# Fitting a helical minibinder to a rubrerythrin domain

A binder for this site faced a mixed chemical problem: covering nonpolar side chains on a helical surface while accommodating the charged and polar groups among them. The target was a bacterial rubrerythrin diiron-binding domain-containing protein, and the binder was 94 residues long.

Target sequence: MNTAAGRPGGHAMSEAKKQEMIKAIKDAIMVEIKGQQLYHHAATQTTDPQAKAMFEMLARDEDDHVRILMVQYKSLMEDGAINLDDVHPAEVDHGSQGVISDDFKKSIKRGEFEMAIIGIGCDLENKAIAYYKKHAAKTEDPDLKQLFTWLVEWEDGHLAQLMELERIYQDAYWADQGFSPM

Starting binder: GDVAAELLEELFEALEDPEVPDDEGAEMSVEANEAIARRARGRLREILEEYVDFIQYLAEDDPEGLRELLELIAETAEVLLEEVRREEEERRRR

The predicted pose of the binder on its target:
């Protein structure tokens, strides 16, 4: 009786699909490391304490993404399978909860560095989202599909936080330019 | 080959705390700077420990991926070193 696990049962066919999954996870890790480094750098360099707190939260979430993916890379290399038993999505989804406070909105100053980081971050998050959507649709492995679907959701939360911060800095810029909303 | 793996072992050894007996000099003049340096070493060590299995697999199977990863790690180390230097200059100006 054939099962889903026995679908392309030949060792050679399994190996080809395993190698595709290994490459998809390796490329995902590289994408996440770029975000990880960006947000840690931004948190270190910014002089705005509220932006620093947001960049630190994003950096910690990216640390979690990298760790999860590296565990899966090891699982593929050693066991030939994705194993999601220890992945707890609710513990990784901090970006959907990060709400910028009203005090921050009133105190924020125009920041050219922070705006540049936000632009780069939005670009990276959009590319990560596109990467994960494409590979979630492409893969026949249900666990890899689930993992990349969670990553889409997690990075959507990050993009939303970055876009909200961008809007706040843009509003502060227009106020500084003497725009009077009278 | 294995050159990248040997370099990473040397990096892990360099990131071990300096010998415990060497901490006798810590009482001299670097109380705050020692805390900053320890934080920077701790952070880089955490990154390298997190990546070690991945690095070993890349070294065997994907040398181009390994080069890319090592370049990203080097960028992180440069950022941490700049932070240490900047904080030392701020302290010296007081």
């Amino acid at each position: 009786m054939n099962t889903a696990a026995g679908r392309p049962g030949g060792h050679a066919m399994s190996e080809a699909k395993k190698q595709e999954m290994i490459k998809a996870i390796k490329d995902a890790i590289m994408v996440e490391i770029k975000g990880q480094q960006l947000y840690h750098h931004a948190a270190t360099q910014t002089t705005d304490p509220q932006a620093k707190a947001m960049f630190e939260m994003l950096a910690r979430d990216e640390d979690d993404h990298v760790r999860i993916l590296m565990v899966q890379y090891k699982s593929l290399m050693e066991d030939g399978a994705i194993n999601l038993d220890d992945v707890h999505p609710a513990e990784v989804d901090h970006g959907s909860q990060g709400v910028i406070s009203d005090d921050f909105k009133k105190s924020i100053k125009r920041g050219e560095f922070e705006m540049a980081i936000i632009g780069i971050g939005c670009d990276l998050e959009n590319k990560a989202i596109a990467y994960y959507k494409k590979h979630a649709a492409k893969t026949e492995d249900p666990d890899l599909k689930q993992l990349f679907t969670w990553l889409v959701e997690w990075e959507d939360g990050h993009l939303a936080q970055l876009m909200e911060l961008e809007r706040i800095y843009q509003d502060a810029y227009w106020a500084d330019q003497g725009f009077s909303p009278m | 080959g294995d050159v990248a793996a040997e370099l990473l072992e040397e990096l892990f050894e360099a990131l071990e705390d300096p010998e415990v007996p060497d901490d006798e000099g810590a009482e001299m003049s670097v109380e705050a700077n020692e805390a900053i340096a320890r934080r920077a070493r701790g952070r880089l060590r955490e990154i390298l420990e997190e990546y070690v299995d991945f690095i070993q697999y890349l070294a065997e199977d994907d040398p181009e991926g390994l080069r890319e990863l090592l370049e990203l790690i080097a960028e992180t180390a440069e950022v941490l070193l700049e932070e240490v230097r900047r904080e030392e200059e701020e302290r010296r100006r007081r």

Every structure and binding outcome here was computed, and none was measured. Each candidate was built from, and compared with, the best design so far, called the parent sequence. Residues belong to the binder unless marked as the target's.

## The face formed by helices 3 and 4

The candidate carrying F54I, L69M and E75R was predicted to be a weaker binder than the parent sequence. F54 had lain against target K26, I29, M30, M70 and Y73, and L69 against target M30, while E75 had no stable partner. No reliable pose emerged, so losing the broad aromatic ring was only a plausible cause.

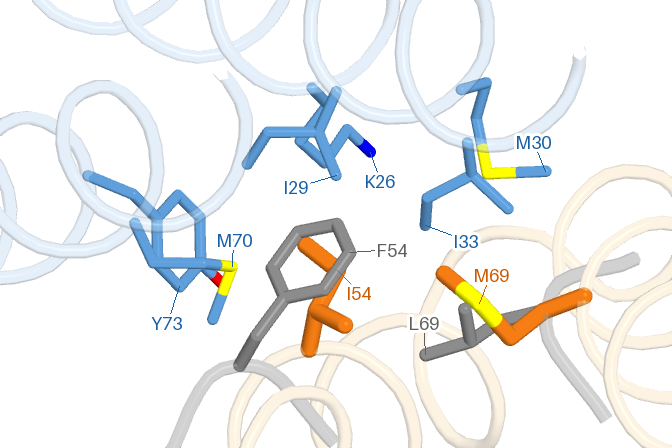
F54I and L69M, with old side chains in gray and new ones in orange, beside target residues in blue, including M30, M70 and Y73. Throughout, dashed lines are the polar contacts of just the one model drawn; only those that persist from model to model count as bonds in the text.

One would expect the D53Y, E68F and E83N variant to bind more weakly too. D53 had formed a salt bridge with target K74, E68 had grazed target M30 and K34, and E83 had rested on target T44. The new contacts were uncertain, but tyrosine could not have supplied the charge for that bridge.

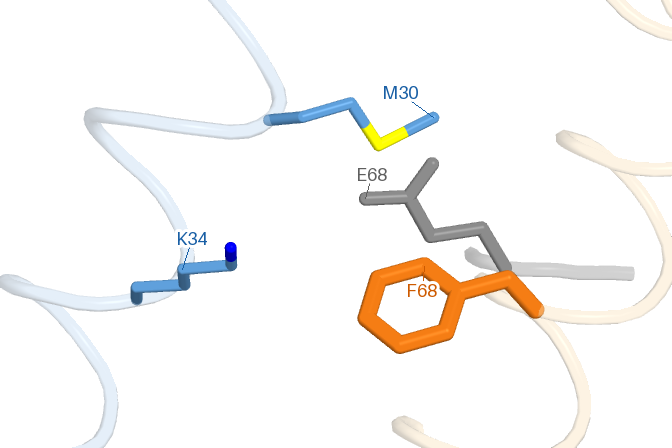
E68F laid onto the earlier pose, near target M30 and K34.

L58V with R86L was flagged in the prediction as probably looser. L58 had only brushed target K26, M30 and Y73, and R86 target T44 and Q45. The candidate could not be placed confidently, and such light contacts explained little.

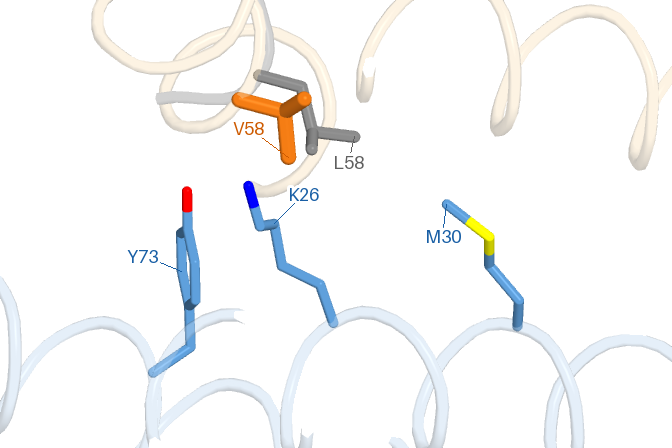
L58V beside target K26, M30 and Y73.

Together, E50L, Y51F and D61F made a stronger predicted binder. Y51 had packed against target I33, V66 and M70 and hydrogen-bonded to target Q36, whereas F51 kept just the V66 and M70 contacts. Positions 50 and 61 skimmed the target both before and after.

The pose also shifted. F54 left target M30, I73 gained a backbone hydrogen bond to target Q37, and T76 traded its hydrogen bond for packing against target K34 and Q37. A less polar helix 3 may have suited this methionine-bearing surface, although no substitution was isolated. All three were carried forward.

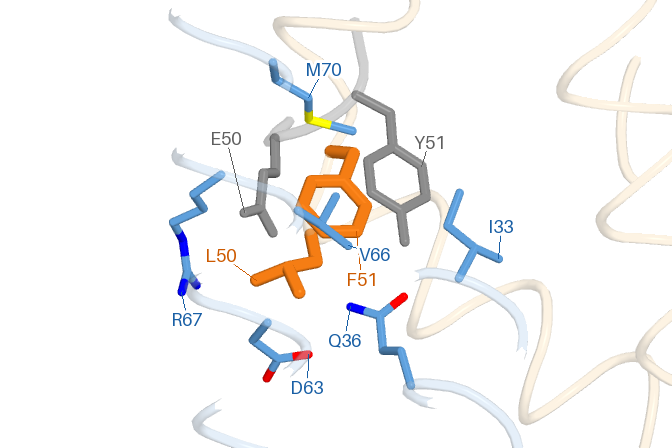
Y51F and E50L near target Q36, V66, R67 and M70.

## Helix 3 and the adjoining loop

With F54W and D62M, one would expect far weaker binding than with the new parent sequence. F54 had nestled among target I29, M70 and Y73, while D62 had made a salt bridge with target K26 and a hydrogen bond to target Y73. The pose became uncertain. Tryptophan may have been too bulky, and methionine lacked the carboxylate behind both polar interactions.

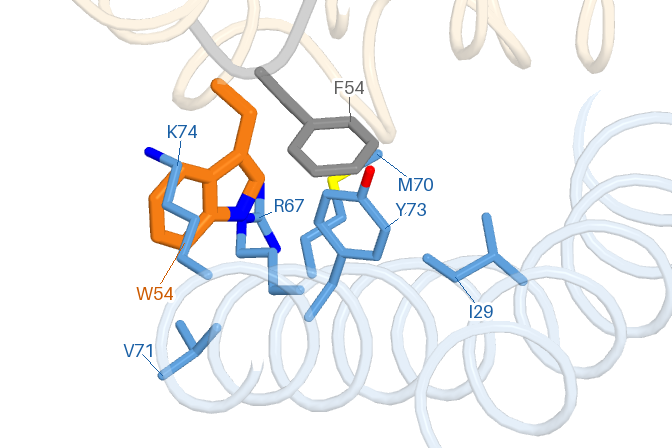
F54W laid onto the earlier pose, among target I29, M70 and Y73.

The prediction marked Y57I with E87A as probably looser. Y57 had spanned target Y73, K74, M77 and E78, hydrogen-bonding to the last, but I57 reached only K74. Position 87 touched target A116 either way, which made the lost ring and hydroxyl the likelier cause.

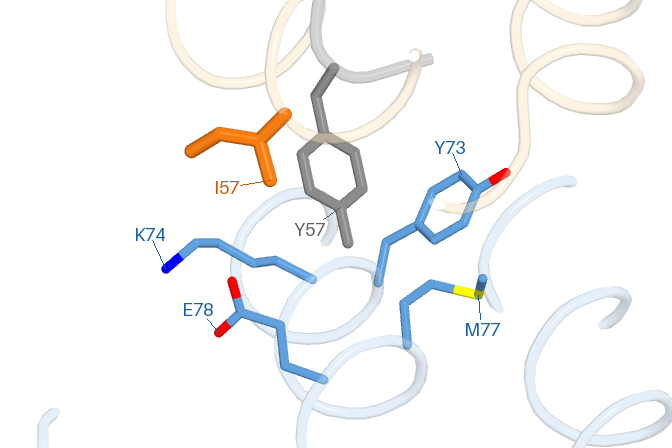
Y57I beside target Y73, K74, M77 and E78.

The D17N, L50E and F51Y candidate was modelled as a weaker binder. D17 had lacked a steady contact, L50 had skirted target Q36, D63 and R67, and F51 had covered target V66 and M70. Although no dependable pose resulted, the reversal suggested that L50, F51 or both had contributed to the earlier gain.

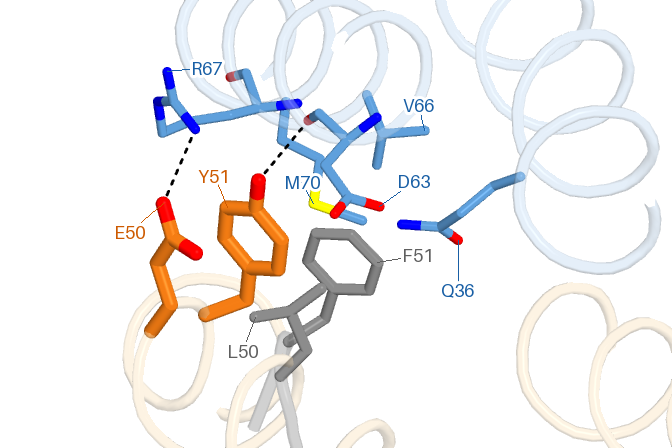
F51Y and L50E near target D63, V66, R67 and M70.

One would expect D62R with T76I to loosen binding. D62 had paired with target K26, and T76 had leaned on target K34 and Q37. Arginine facing a lysine could have turned attraction into repulsion, but the new geometry was unresolved.

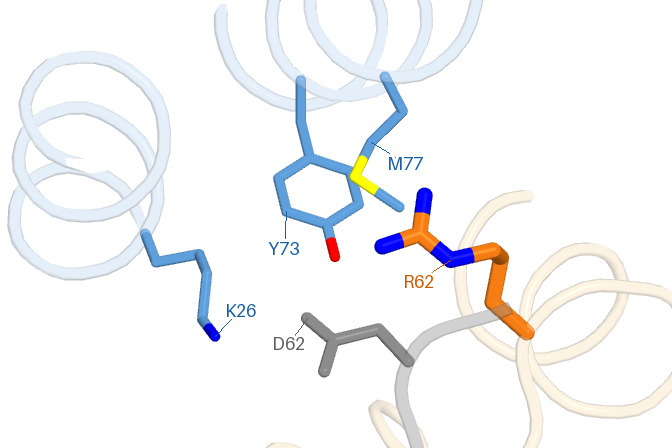
D62R laid onto the earlier pose, near target K26, Y73 and M77.

F51Y, L58V and L72I were flagged together as probably far looser in the model. The original residues had packed against target V66 and M70, Y73, and M30, respectively, and their replacements had no trustworthy placement. The added hydroxyl may have been costly to bury, and β-branched valine and isoleucine generally suit helices less well than leucine.

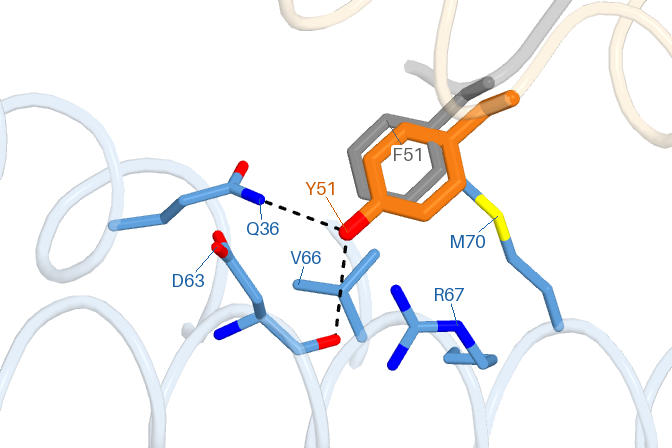
F51Y beside target Q36, V66 and M70.

Combining D53W, D62W and L81S gave a far weaker predicted binder. The aspartates had formed salt bridges with target K74 and K26, and L81 had touched target H41. Losing both charge pairs was a reasonable explanation, though there was no firm pose to check it against.

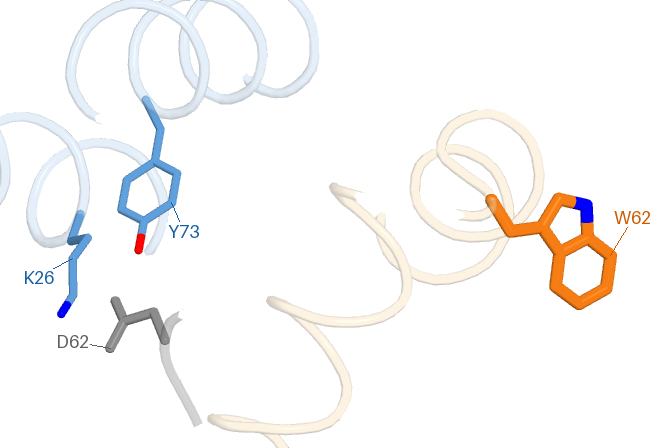
D62W laid onto the earlier pose, beside target K26 and Y73.

## Helix 4 and the neighbouring aromatics

The L80F and R92H variant would be expected to bind more weakly. In the parent sequence, L80 had met target Q37 and L38, and R92 had met target E112. A rigid ring may have fitted poorly at position 80, but the candidate's contacts could not be established.

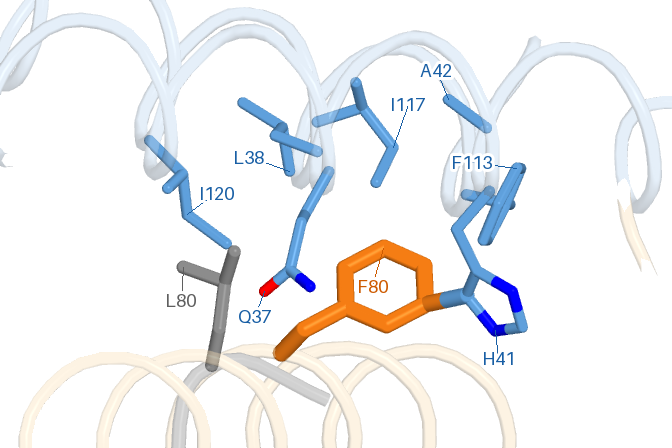
L80F among target Q37, L38, H41 and F113.

F54V with E68R came out of the prediction as probably much looser. F54 had covered target I29, M70 and Y73, and E68 had formed a salt bridge with target K26. No clear pose remained. Less nonpolar surface and a reversed charge could each have hurt.

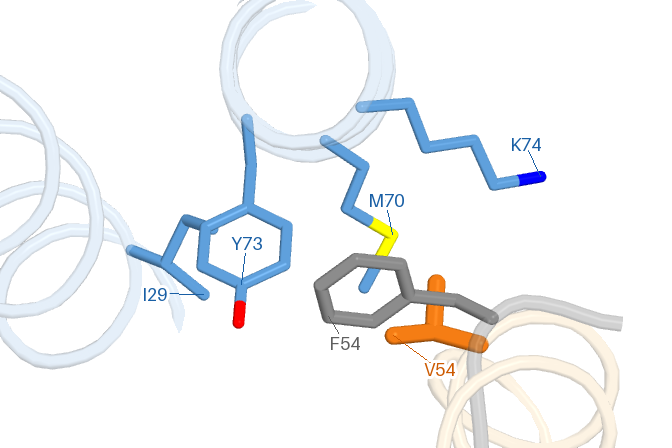
F54V laid onto the earlier pose, near target I29, M70 and Y73.

The F51W, L80A and V84A candidate was computed to be a weaker binder. F51 had contacted target V66 and M70, L80 target Q37 and L38, and V84 target F113, I117 and I120. With the new arrangement uncertain, crowding by tryptophan could not be separated from lost packing at the alanines.

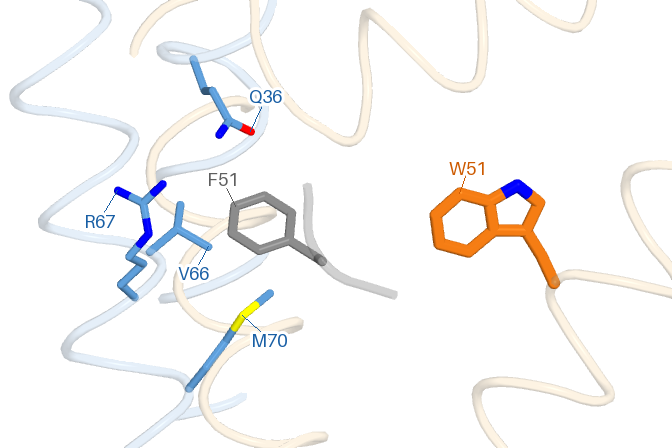
F51W laid onto the earlier pose, near target V66, R67 and M70.

## The loop and the interface margins

One would expect G25L with E64D to bind far more tightly than the parent sequence. E64 had held no steady contact, whereas D64 made a backbone hydrogen bond to target K26. Position 25, in helix 2, had no lasting target contact in either form. As the pose shifted, R43 left target H40 for a salt bridge with target D63, also packing against the like-charged target R60. F51 lost target V66, and I73 lost its bond to target Q37.

Replacing flexible glycine with leucine may have steadied the binder's fold, but the contacts could not apportion the gain. Both substitutions were carried forward.

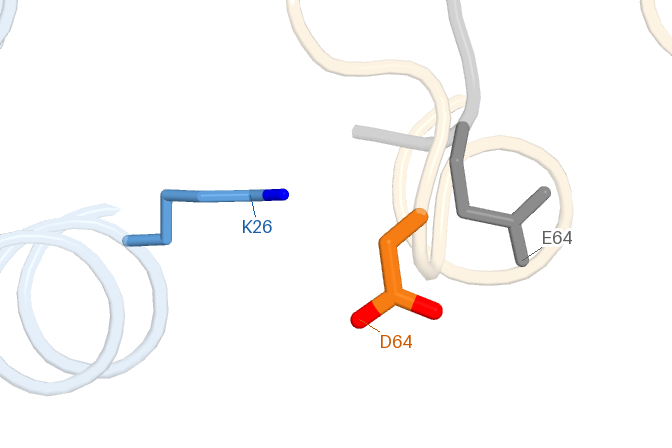
E64D beside target K26.

V79G with L80Y was flagged as probably looser in the model than this updated parent sequence. V79 had rested on target H40 and H41, and glycine lost both. Y80 kept leucine's contact with target H40 and added hydrogen bonds to target Q36 and D63, but T76 let go of target Q37. The new bonds apparently did not repay the lost contacts or the cost of glycine in a helix.

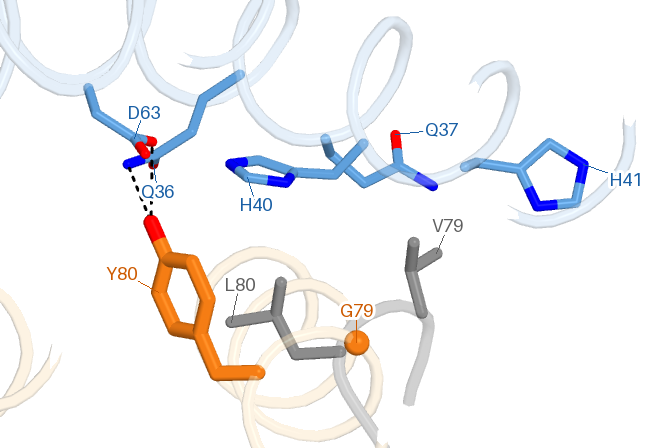
L80Y and V79G near target Q36, H40, H41 and D63.

The D64E and L72Y candidate was predicted to be about equally effective, so the parent sequence stayed. Y72 packed against target M30, I33 and K34 as leucine had, and E75 gained a salt bridge with target K34. E64 kept the backbone hydrogen bond to target K26, which therefore did not require aspartate. This hinted that G25L had mattered earlier, though L72Y could have masked a loss.

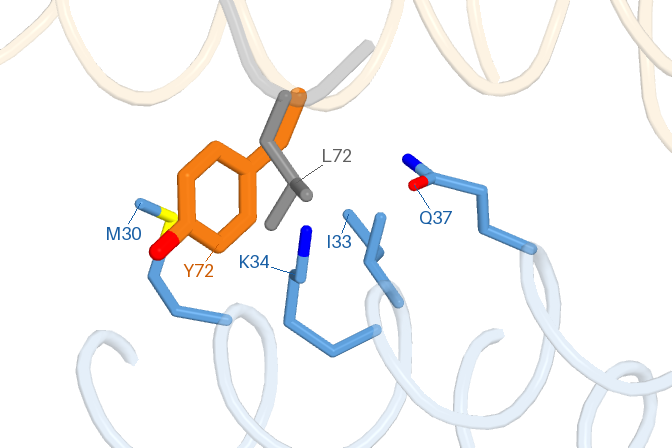
L72Y beside target M30, I33, K34 and Q37.

With R43D and I47H, one would expect far weaker binding. R43 had formed salt bridges with target D63 and D64 and a hydrogen bond to the backbone of target R60, while D43 held no steady contact. H47 kept isoleucine's contact with target D63 and added target V66. Placing an acid opposite an acidic patch was thus the likelier problem.

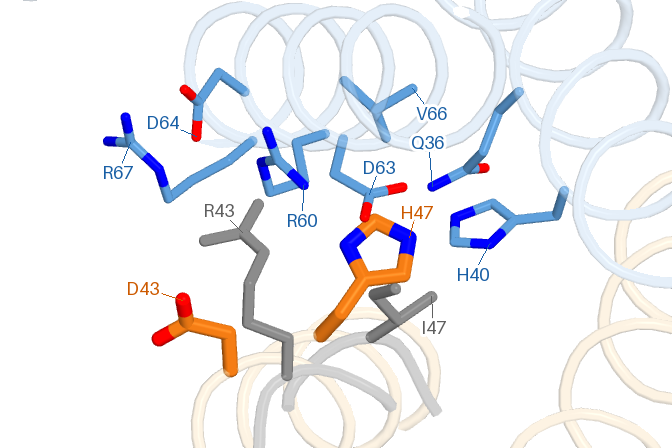
I47H and R43D near target R60, D63, D64 and V66.

## The interface as a whole

The best design overall was the G25L and E64D candidate, which also inherited E50L, Y51F and D61F. It was predicted to bind far better than the start, with a confidently modelled interface.

Final binder: GDVAAELLEELFEALEDPEVPDDELAEMSVEANEAIARRARGRLREILELFVDFIQYLAEFDPDGLRELLELIAETAEVLLEEVRREEEERRRR

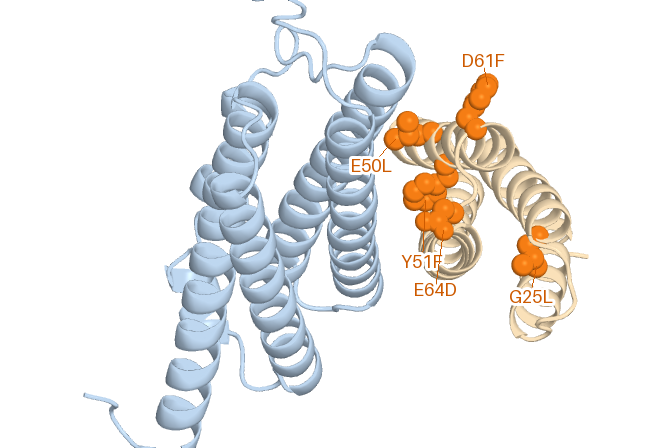
The final complex, with the target in pale blue, the binder in pale orange and side chains that differ from the start as orange spheres.

The predictions favored a nonpolar stripe on helix 3, with L50, F51, F54 and L58 gathered around target M70 and Y73. Beside it, Y57 offered a ring for packing and a hydroxyl for target E78. Complementary charges flanked this stripe: R43 faced target D63 and D64, and D62 faced target K26. On helix 4, they favored leucine or tyrosine at 72 over target M30 and I33, a small polar T76 at target Q37, and aliphatic V79 and L80 at target H40. The helix-friendly L25 was also present, away from the interface.

The predictions disfavored candidates that resized F54, put tyrosine or tryptophan in place of F51, removed the Y57 ring, lost the charges at 43, 53 or 62, or cut helix 4 packing residues down to glycine, alanine or serine. Because substitutions always came in groups, each of these preferences remained an inference.